# Mutations at the interface of a minibinder and a clostridial phosphoesterase

A phenylalanine on a surface loop stands out at this site on the target, a phosphoesterase from Clostridia. The starting design, a helical minibinder of 94 residues, packs against that ring and a tyrosine–phenylalanine pair near the target's C-terminus. All structures and effects on binding described here are computed, not measured.

Target sequence: MLTVLTMKILCFSDSHGTNLYMKRALTMHPDAELVLFLGDGLDDADELAESDTRHRWLAVRGNCDRSTVFSGAQIKKTDFLTLKGRKIVFTHGDLYGAKYGDGGLLGLAKETDADIIVYGHTHSPRESYVELPGRGVYLFNPGSVGESFPHGASFGIITLDGDSVLFSHGKIPSSLSSYFK

Starting binder sequence: SKKRKLDKKQFLKFEKTMDELYKVAKEGGKDLEEKKKSIAKKFVKIFADVLKDDKNLDFKKLEKTAQDAVDSFVKNGGKDGEKALKPLFALLDN

Backbone model:
Amino acid sequence: MLTVLTMKILCFSDSHGTNLYMKRALTMHPDAELVLFLGDGLDDADELAESDTRHRWLAVRGNCDRSTVFSGAQIKKTDFLTLKGRKIVFTHGDLYGAKYGDGGLLGLAKETDADIIVYGHTHSPRESYVELPGRGVYLFNPGSVGESFPHGASFGIITLDGDSVLFSHGKIPSSLSSYFK
Amino acid sequence: SKKRKLDKKQFLKFEKTMDELYKVAKEGGKDLEEKKKSIAKKFVKIFADVLKDDKNLDFKKLEKTAQDAVDSFVKNGGKDGEKALKPLFALLDN
């Protein structure tokens, strides 16, 4: 009997001193199997990862992170994994000029044969698909999980289901949102 | 007994003012104190409009609360802005 496994991946980035919204997102998605932390708040994420028995965590360093260690293991600025035949490359994005356009990220995609680039740094949630010769690549940014007000903290969700990939963003509203009509 | 809320127009002004506040908190720079005061005055204007029917409005308290919120927000670099602004919104509960 063959079991088809749907994989849900949570993506967090740029927590910048708070883990409150990541904690809430984890509670909203107990069925996610993997968390990718894309940098600029390693200590925030590591604090949660130490107590989180439900999710596997992987991380990369951002430009504001001083530590090279996450959950007792050395981490890189850019790393990858392969899930359901798709190569997912994840990076903070600062090394590839993510604030100035896609050129560096597309270069990374070509160099690594990535199917999906997950990045942060810009604090701007984004999903983009770019056709390259002979294939395409998704560029996915979860936004900032530390900037809650007034729009709510942002995180990303990647769902792998057979040959399908779905990207979406989650939002965690502030407790002050009840003051708005 | 009704909770006062920002209507759509008031929220848009608040949102624009928050964008300015985030920028000031992240960039700093010269004229920081002048920029903070300008932002606090914009918050005062918005919240005074929300509270225009409140005959017990203490404008001096509103001004101080708005300035303290801006000062706290900037001191914390824009992090946890909800906590910094909570006292200003608490004025709407009265």

The loop residue is the target's Phe149, and the pair is Tyr179 and Phe180. Each candidate introduces mutations into the incumbent, the best binder so far, and is compared with it.

## 1. Phe89→Leu and Asp93→Gln

Phe89→Leu with Asp93→Gln is predicted to destabilize the complex severely, and the starting design stays. In the binder's fourth helix, Phe89 packs against the target's Phe149, Leu176, Tyr179 and Phe180, while Asp93 hydrogen-bonds to Tyr179. The candidate has no reliable placement. Leucine may fill this aromatic cluster less well, although the two mutations cannot be separated.

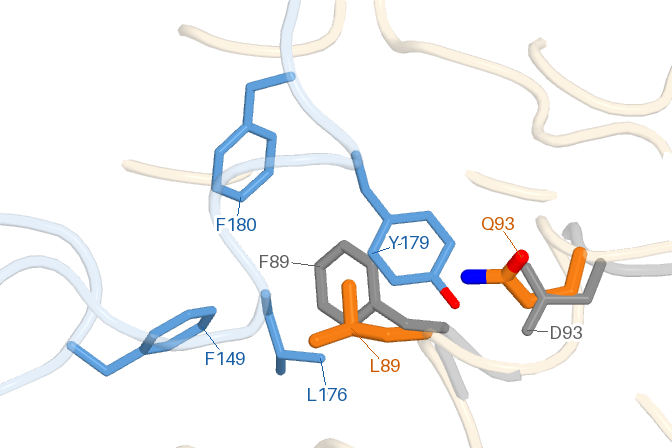
Phe89→Leu and Asp93→Gln overlaid on the earlier pose, with old side chains gray, new ones orange, and target Phe149, Leu176, Tyr179 and Phe180 blue. These views use one predicted model apiece and draw its polar contacts as dashes; a bond that most other predictions lack is treated as absent in the text.

## 2. Leu12→Glu and Glu15→Lys

With Leu12→Glu and Glu15→Lys in the first helix, predicted affinity is essentially unchanged, and neither is kept. Binder position 12 makes no persistent contact in either form. Lys15 gives up the glutamate's hydrogen bond to target His151 but lies against His151 and Pro150, suggesting that this bond is replaceable.

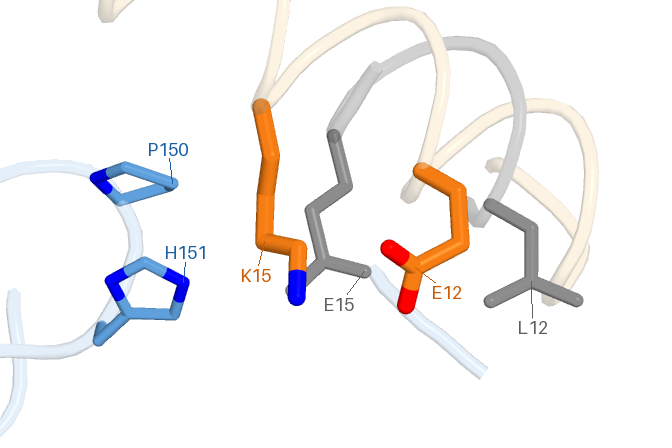
Glu15→Lys and Leu12→Glu, with target Pro150 and His151.

## 3. Asp7→Asn, Phe11→Ala and Lys26→Met

The combination of Asp7→Asn, Phe11→Ala and Lys26→Met is computed to be about neutral, so the incumbent stands. Binder residue 7 grazes target Lys181 before and after, and Met26 loses only a marginal contact with target His123. Ala11 still reaches the target's Phe180, which binder Lys5 now touches too. The ring at position 11 appears dispensable here.

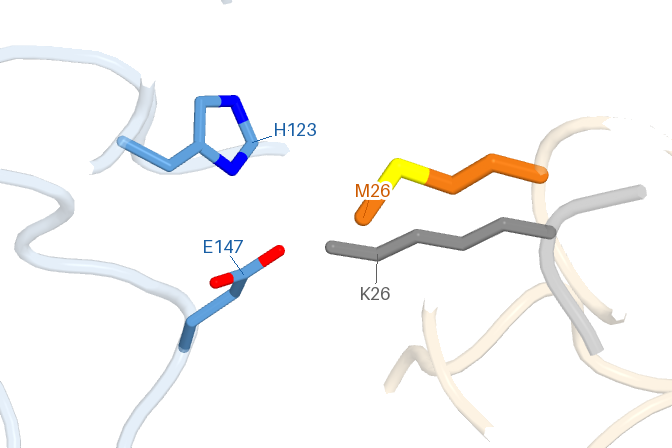
Lys26→Met, with target His123 and Glu147.

## 4. Phe11→Arg and Gly81→Ser

Phe11→Arg with Gly81→Ser gives a far better predicted binder, which becomes the incumbent. Arg11 preserves packing on target Phe180. In the fourth helix, Gly81 has no lasting contact, whereas Ser81 packs on target Phe149 and hydrogen-bonds to Glu147 through both backbone and side chain.

Binder Tyr22 also gains a hydrogen bond to target Glu147, and binder Glu82 forms a salt bridge with target Arg24. These new polar pairings plausibly outweigh the loss of the binder's Glu15 bond to His151 and Met18 contact with Phe149, but neither mutation can take sole credit.

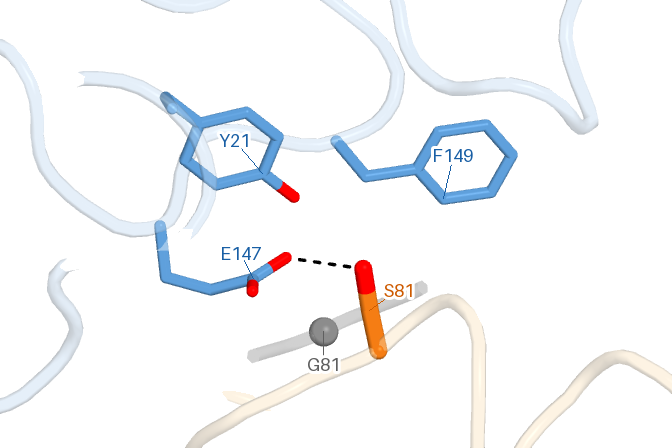
Gly81→Ser, with target Tyr21, Glu147 and Phe149.

## 5. Lys5→Arg, Phe14→His and Leu85→Met

Predicted affinity decreases with Lys5→Arg, Phe14→His and Leu85→Met, and the set is discarded. Arg5, in the binder's N-terminal loop, retains the lysine's contacts with target residues 179–181. His14 keeps Phe180 but loses the phenylalanine's packing on Phe149 and Pro150, and Met85 loses the leucine's contact with Phe149. The binder shifts, and its Tyr22 trades the bond to target Glu147 for packing on His16 and Cys64. Reduced nonpolar cover over the target's Phe149 is a likely cost.

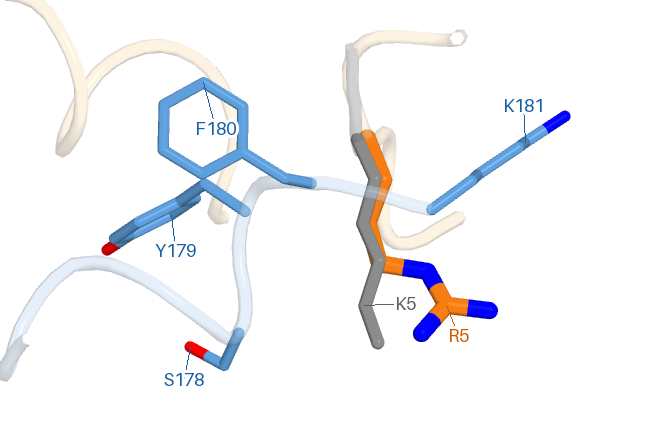
Lys5→Arg, with the old binder overlaid on the new pose beside target Ser178, Tyr179, Phe180 and Lys181.

## 6. Lys86→Arg, Phe89→Pro and Asp93→Thr

Together, Lys86→Arg, Phe89→Pro and Asp93→Thr are computed to be highly unfavorable and are dropped. Binder Lys86 only brushes target Leu176, but the other mutations again remove the ring in the aromatic cluster and the carboxylate beside Tyr179. No dependable pose emerges. Proline, which lacks a backbone NH, may also distort the fourth helix.

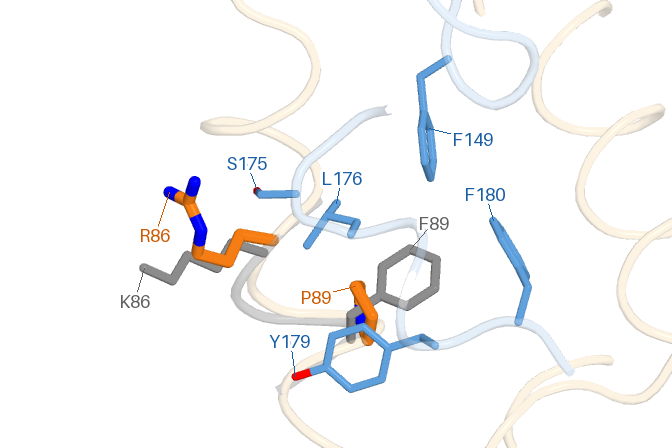
Phe89→Pro and Lys86→Arg overlaid on the earlier pose, with target Phe149, Leu176, Tyr179 and Phe180.

## 7. Lys3→Arg, Glu15→His and Glu82→Ile

Lys3→Arg, Glu15→His and Glu82→Ile are predicted to stabilize the complex, and all are carried forward. Arg3 keeps the hydrogen bond to target Ser178 and adds packing there. Binder residue 15 moves from the target's Pro150 and His151 to Glu147, Ser148 and Phe149. Ile82 packs on target Tyr21, replacing the glutamate's salt bridge with Arg24 and hydrogen bonds to Ser174 and Ser175.

The pose shifts, and binder Phe14 leaves target Phe149 and Phe180. Binder Asp19 now hydrogen-bonds to target His16, while binder Tyr22 settles on His16 and Gly17. The gain may reflect this broader rearrangement more than any single side chain.

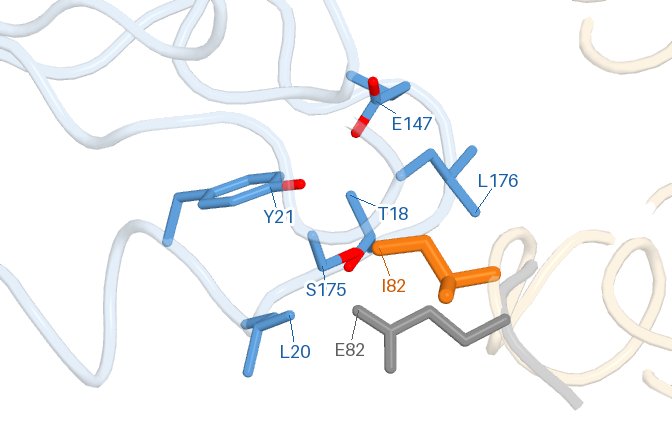
Glu82→Ile, with the old binder overlaid on the new pose beside target Tyr21, Glu147, Ser175 and Leu176.

## 8. Tyr22→Glu and Ser81→Gly

Introducing Tyr22→Glu and Ser81→Gly yields a much poorer predicted binder, and the incumbent remains. Binder Tyr22 lies against the target's His16, Gly17 and Cys64 and hydrogen-bonds to the Gly41 backbone, while binder Ser81 bonds to the Gly17 backbone. The candidate cannot be placed with confidence. Glutamate offers no flat ring and glycine no hydroxyl, so the pair probably weakens two holds on the same target loop.

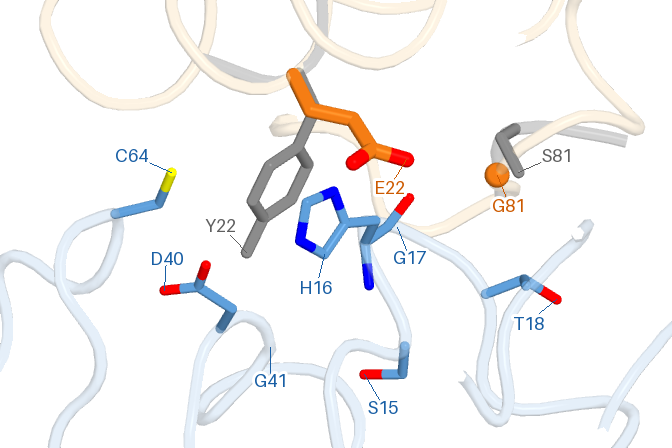
Tyr22→Glu and Ser81→Gly overlaid on the earlier pose, with target His16, Gly17, Gly41 and Cys64.

## 9. Glu27→Phe and Ala90→Ser

The pair Glu27→Phe and Ala90→Ser is computed to be unfavorable and is not retained. Binder Glu27 only skims target Arg66, whereas Phe27 packs on Arg66 and Cys64. Binder residue 90 stays at the fringe of target Tyr179. The added packing may not repay the loss of a negative charge near Arg66 and of the hydrogen bond from binder Asp19 to target His16.

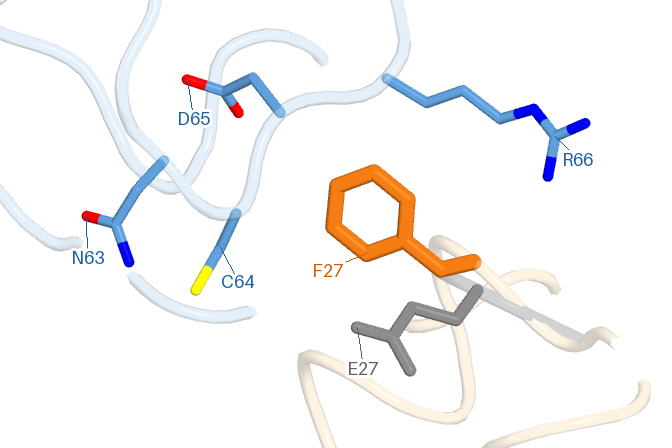
Glu27→Phe, with target Cys64, Asp65 and Arg66.

## 10. Lys5→Ile and Arg11→Glu

Predicted affinity decreases sharply on making Lys5→Ile and Arg11→Glu, leaving the incumbent in place. Ile5 holds target Tyr179 and Lys181 but loses Phe180. In the incumbent, Arg11 hydrogen-bonds to the backbone of target Ser148 and Pro150 and packs on Phe149, Pro150 and Phe180. Glu11 keeps only the packing on Pro150 and Phe180. A carboxylate cannot donate hydrogen bonds to backbone carbonyls, which probably explains part of the decline.

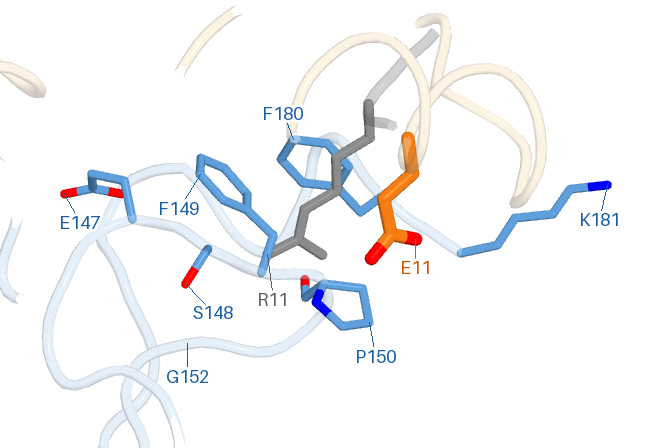
Arg11→Glu, with target Ser148, Phe149, Pro150 and Phe180.

## 11. Arg11→Ser and Tyr22→Asn

Arg11→Ser with Tyr22→Asn is predicted to destabilize the complex greatly, and both are rejected. No convincing pose remains. Serine is probably too short to reach the target's Ser148 and Pro150 backbone, and asparagine offers little surface for its His16, Gly17 and Cys64. Alanine is tolerated at binder position 11 in candidate 3, but there it replaces a phenylalanine that makes no such hydrogen bonds.

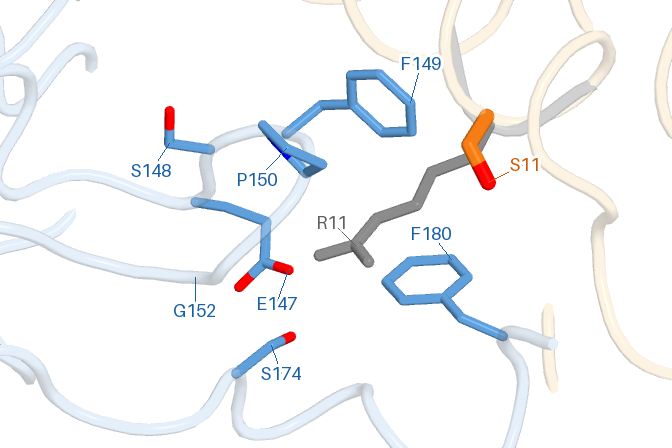
Arg11→Ser overlaid on the earlier pose, with target Ser148, Phe149, Pro150 and Phe180.

## 12. Asp19→Phe and Val24→Ala

Predicted affinity increases with Asp19→Phe and Val24→Ala, making this candidate the incumbent. Phe19 packs against target His16 in place of the aspartate's hydrogen bond, and binder residue 24 stays clear of the target. Binder His15 gains a hydrogen bond to target Glu147, while binder Met18 and Phe14 pick up Glu147 and Leu176, respectively. Binder Tyr22 loses its bond to target Gly41. Ring-to-ring contact with the histidine is a plausible benefit, though an indirect effect of Ala24 remains possible.

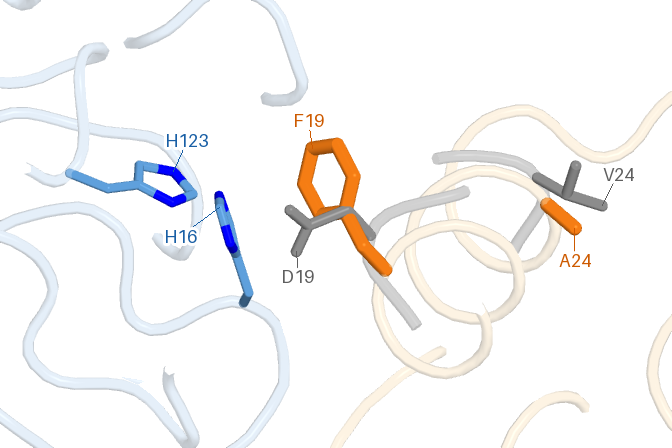
Asp19→Phe and Val24→Ala, with target His16 and His123.

## 13. Arg11→Phe and Tyr22→Glu

A far poorer predicted binder results from Arg11→Phe and Tyr22→Glu, so the incumbent is unchanged. The candidate has no trustworthy placement. Phenylalanine cannot reproduce the arginine's hydrogen bond to the target's Pro150 backbone, and glutamate removes the ring lying on His16, Gly17 and Cys64. The pose is also lost in candidates 8 and 11, which implicates binder Tyr22, although it is never mutated alone.

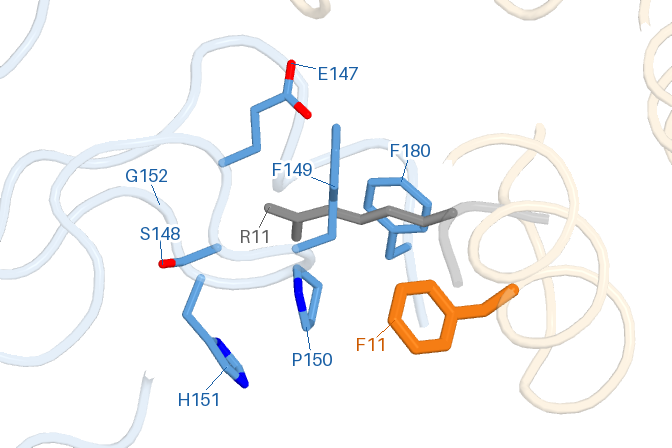
Arg11→Phe, with target Phe149, Pro150 and Phe180.

## 14. Met18→Glu and Asp93→Lys

Met18→Glu and Asp93→Lys are jointly computed to be unfavorable and are set aside. Glu18 still packs on target Glu147 but brings like charges together, and binder His15 loses its hydrogen bond to that residue. Lys93 scarcely reaches target Tyr179, forfeiting the aspartate's hydrogen bond. Either change could be responsible. The pose survives without Asp93, hinting that Phe89 matters more to the collapse in candidates 1 and 6.

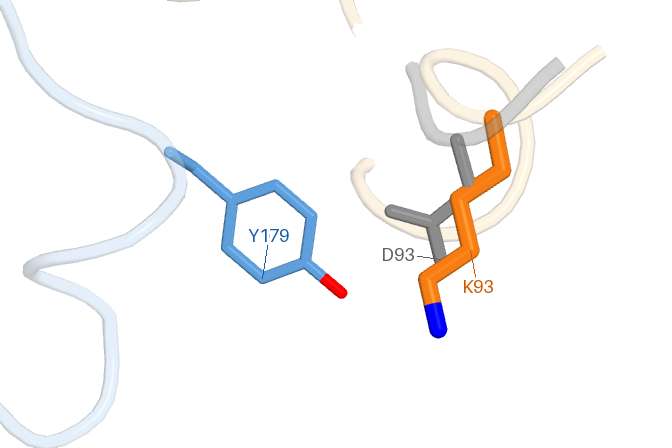
Asp93→Lys, with target Tyr179.

## 15. Ile82→Val and Leu92→Val

Ile82→Val with Leu92→Val decreases predicted affinity substantially, and neither is adopted. Each removes just one carbon from the binder's fourth helix. In the incumbent, Ile82 packs on target Glu147 and Leu176, whereas Val82 only grazes them and their surroundings. Val92 still contacts target Tyr179, as the leucine does. Looser packing at position 82 and valine's low helix propensity may both contribute.

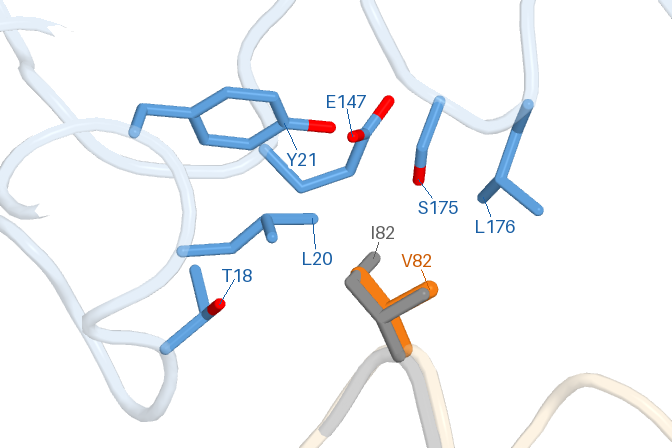
Ile82→Val, with target Tyr21, Glu147, Ser175 and Leu176.

## 16. Asp7→Val, Lys79→Arg and Leu92→Val

Asp7→Val, Lys79→Arg and Leu92→Val are predicted to destabilize the complex strongly, and the incumbent is kept. Val7 makes fuller contact with target Lys181, while Arg79 and Val92 stay on target Asp43 and Tyr179, respectively. These contacts do not explain the result. Elsewhere, binder Arg11 loses its bond to the target's Pro150 backbone, and binder Phe89 leaves Phe180. Val92, shared with candidate 15, is a suspect but is never isolated.

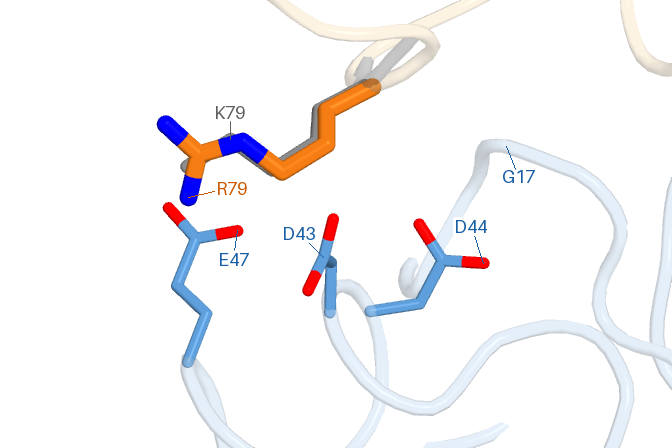
Lys79→Arg, with target Asp43, Asp44 and Glu47.

## The resulting design

Candidate 12 is the best overall, a far better predicted binder than the starting design, with a confidently modelled interface. It carries Lys3→Arg, Phe11→Arg, Glu15→His, Asp19→Phe, Val24→Ala, Gly81→Ser and Glu82→Ile.

Final binder sequence: SKRRKLDKKQRLKFHKTMFELYKAAKEGGKDLEEKKKSIAKKFVKIFADVLKDDKNLDFKKLEKTAQDAVDSFVKNGGKDSIKALKPLFALLDN

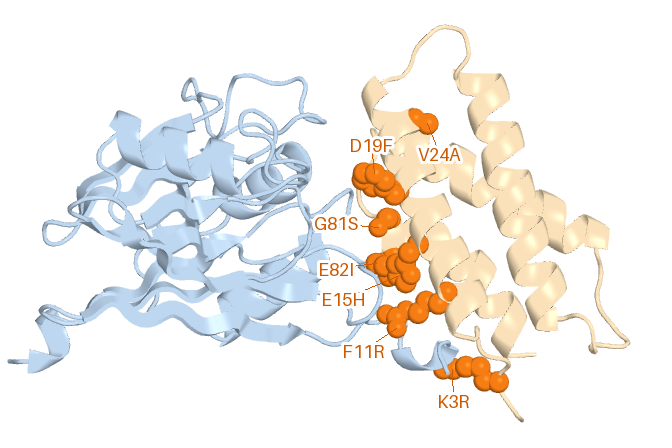
The final complex, with the target pale blue, the binder pale orange and side chains that differ from the start as orange spheres.

## What the target wants from a binder

The predictions favor a binder that spans three regions, with the caveat that every mutation is assessed alongside others. At the target's C-terminal cluster of Leu176, Tyr179 and Phe180, they favor an aromatic ring at binder position 89, leucine at 92 and a hydrogen-bond acceptor such as Asp93. Binder Leu6 pairs with the target backbone here, flanked by the long side chains of Arg3 and Lys5.

Along the target loop from Glu147 to Pro150, the favored binder residues combine packing with hydrogen-bond donation, as Arg11 and His15 do, supported by nonpolar Met18 and Ile82. At the target's His16 and Gly17, the predictions favor rings at binder positions 19 and 22 and a small hydroxyl side chain at 81.

They disfavor sets of mutations that remove the binder's rings at 22 or 89, shorten Ile82 or Leu92 to valine, or place acidic residues at 11 or 18, beside the target's backbone carbonyls and Glu147. An extra contact at the rim, as from binder Phe27 or Val7, does not by itself signal higher predicted affinity.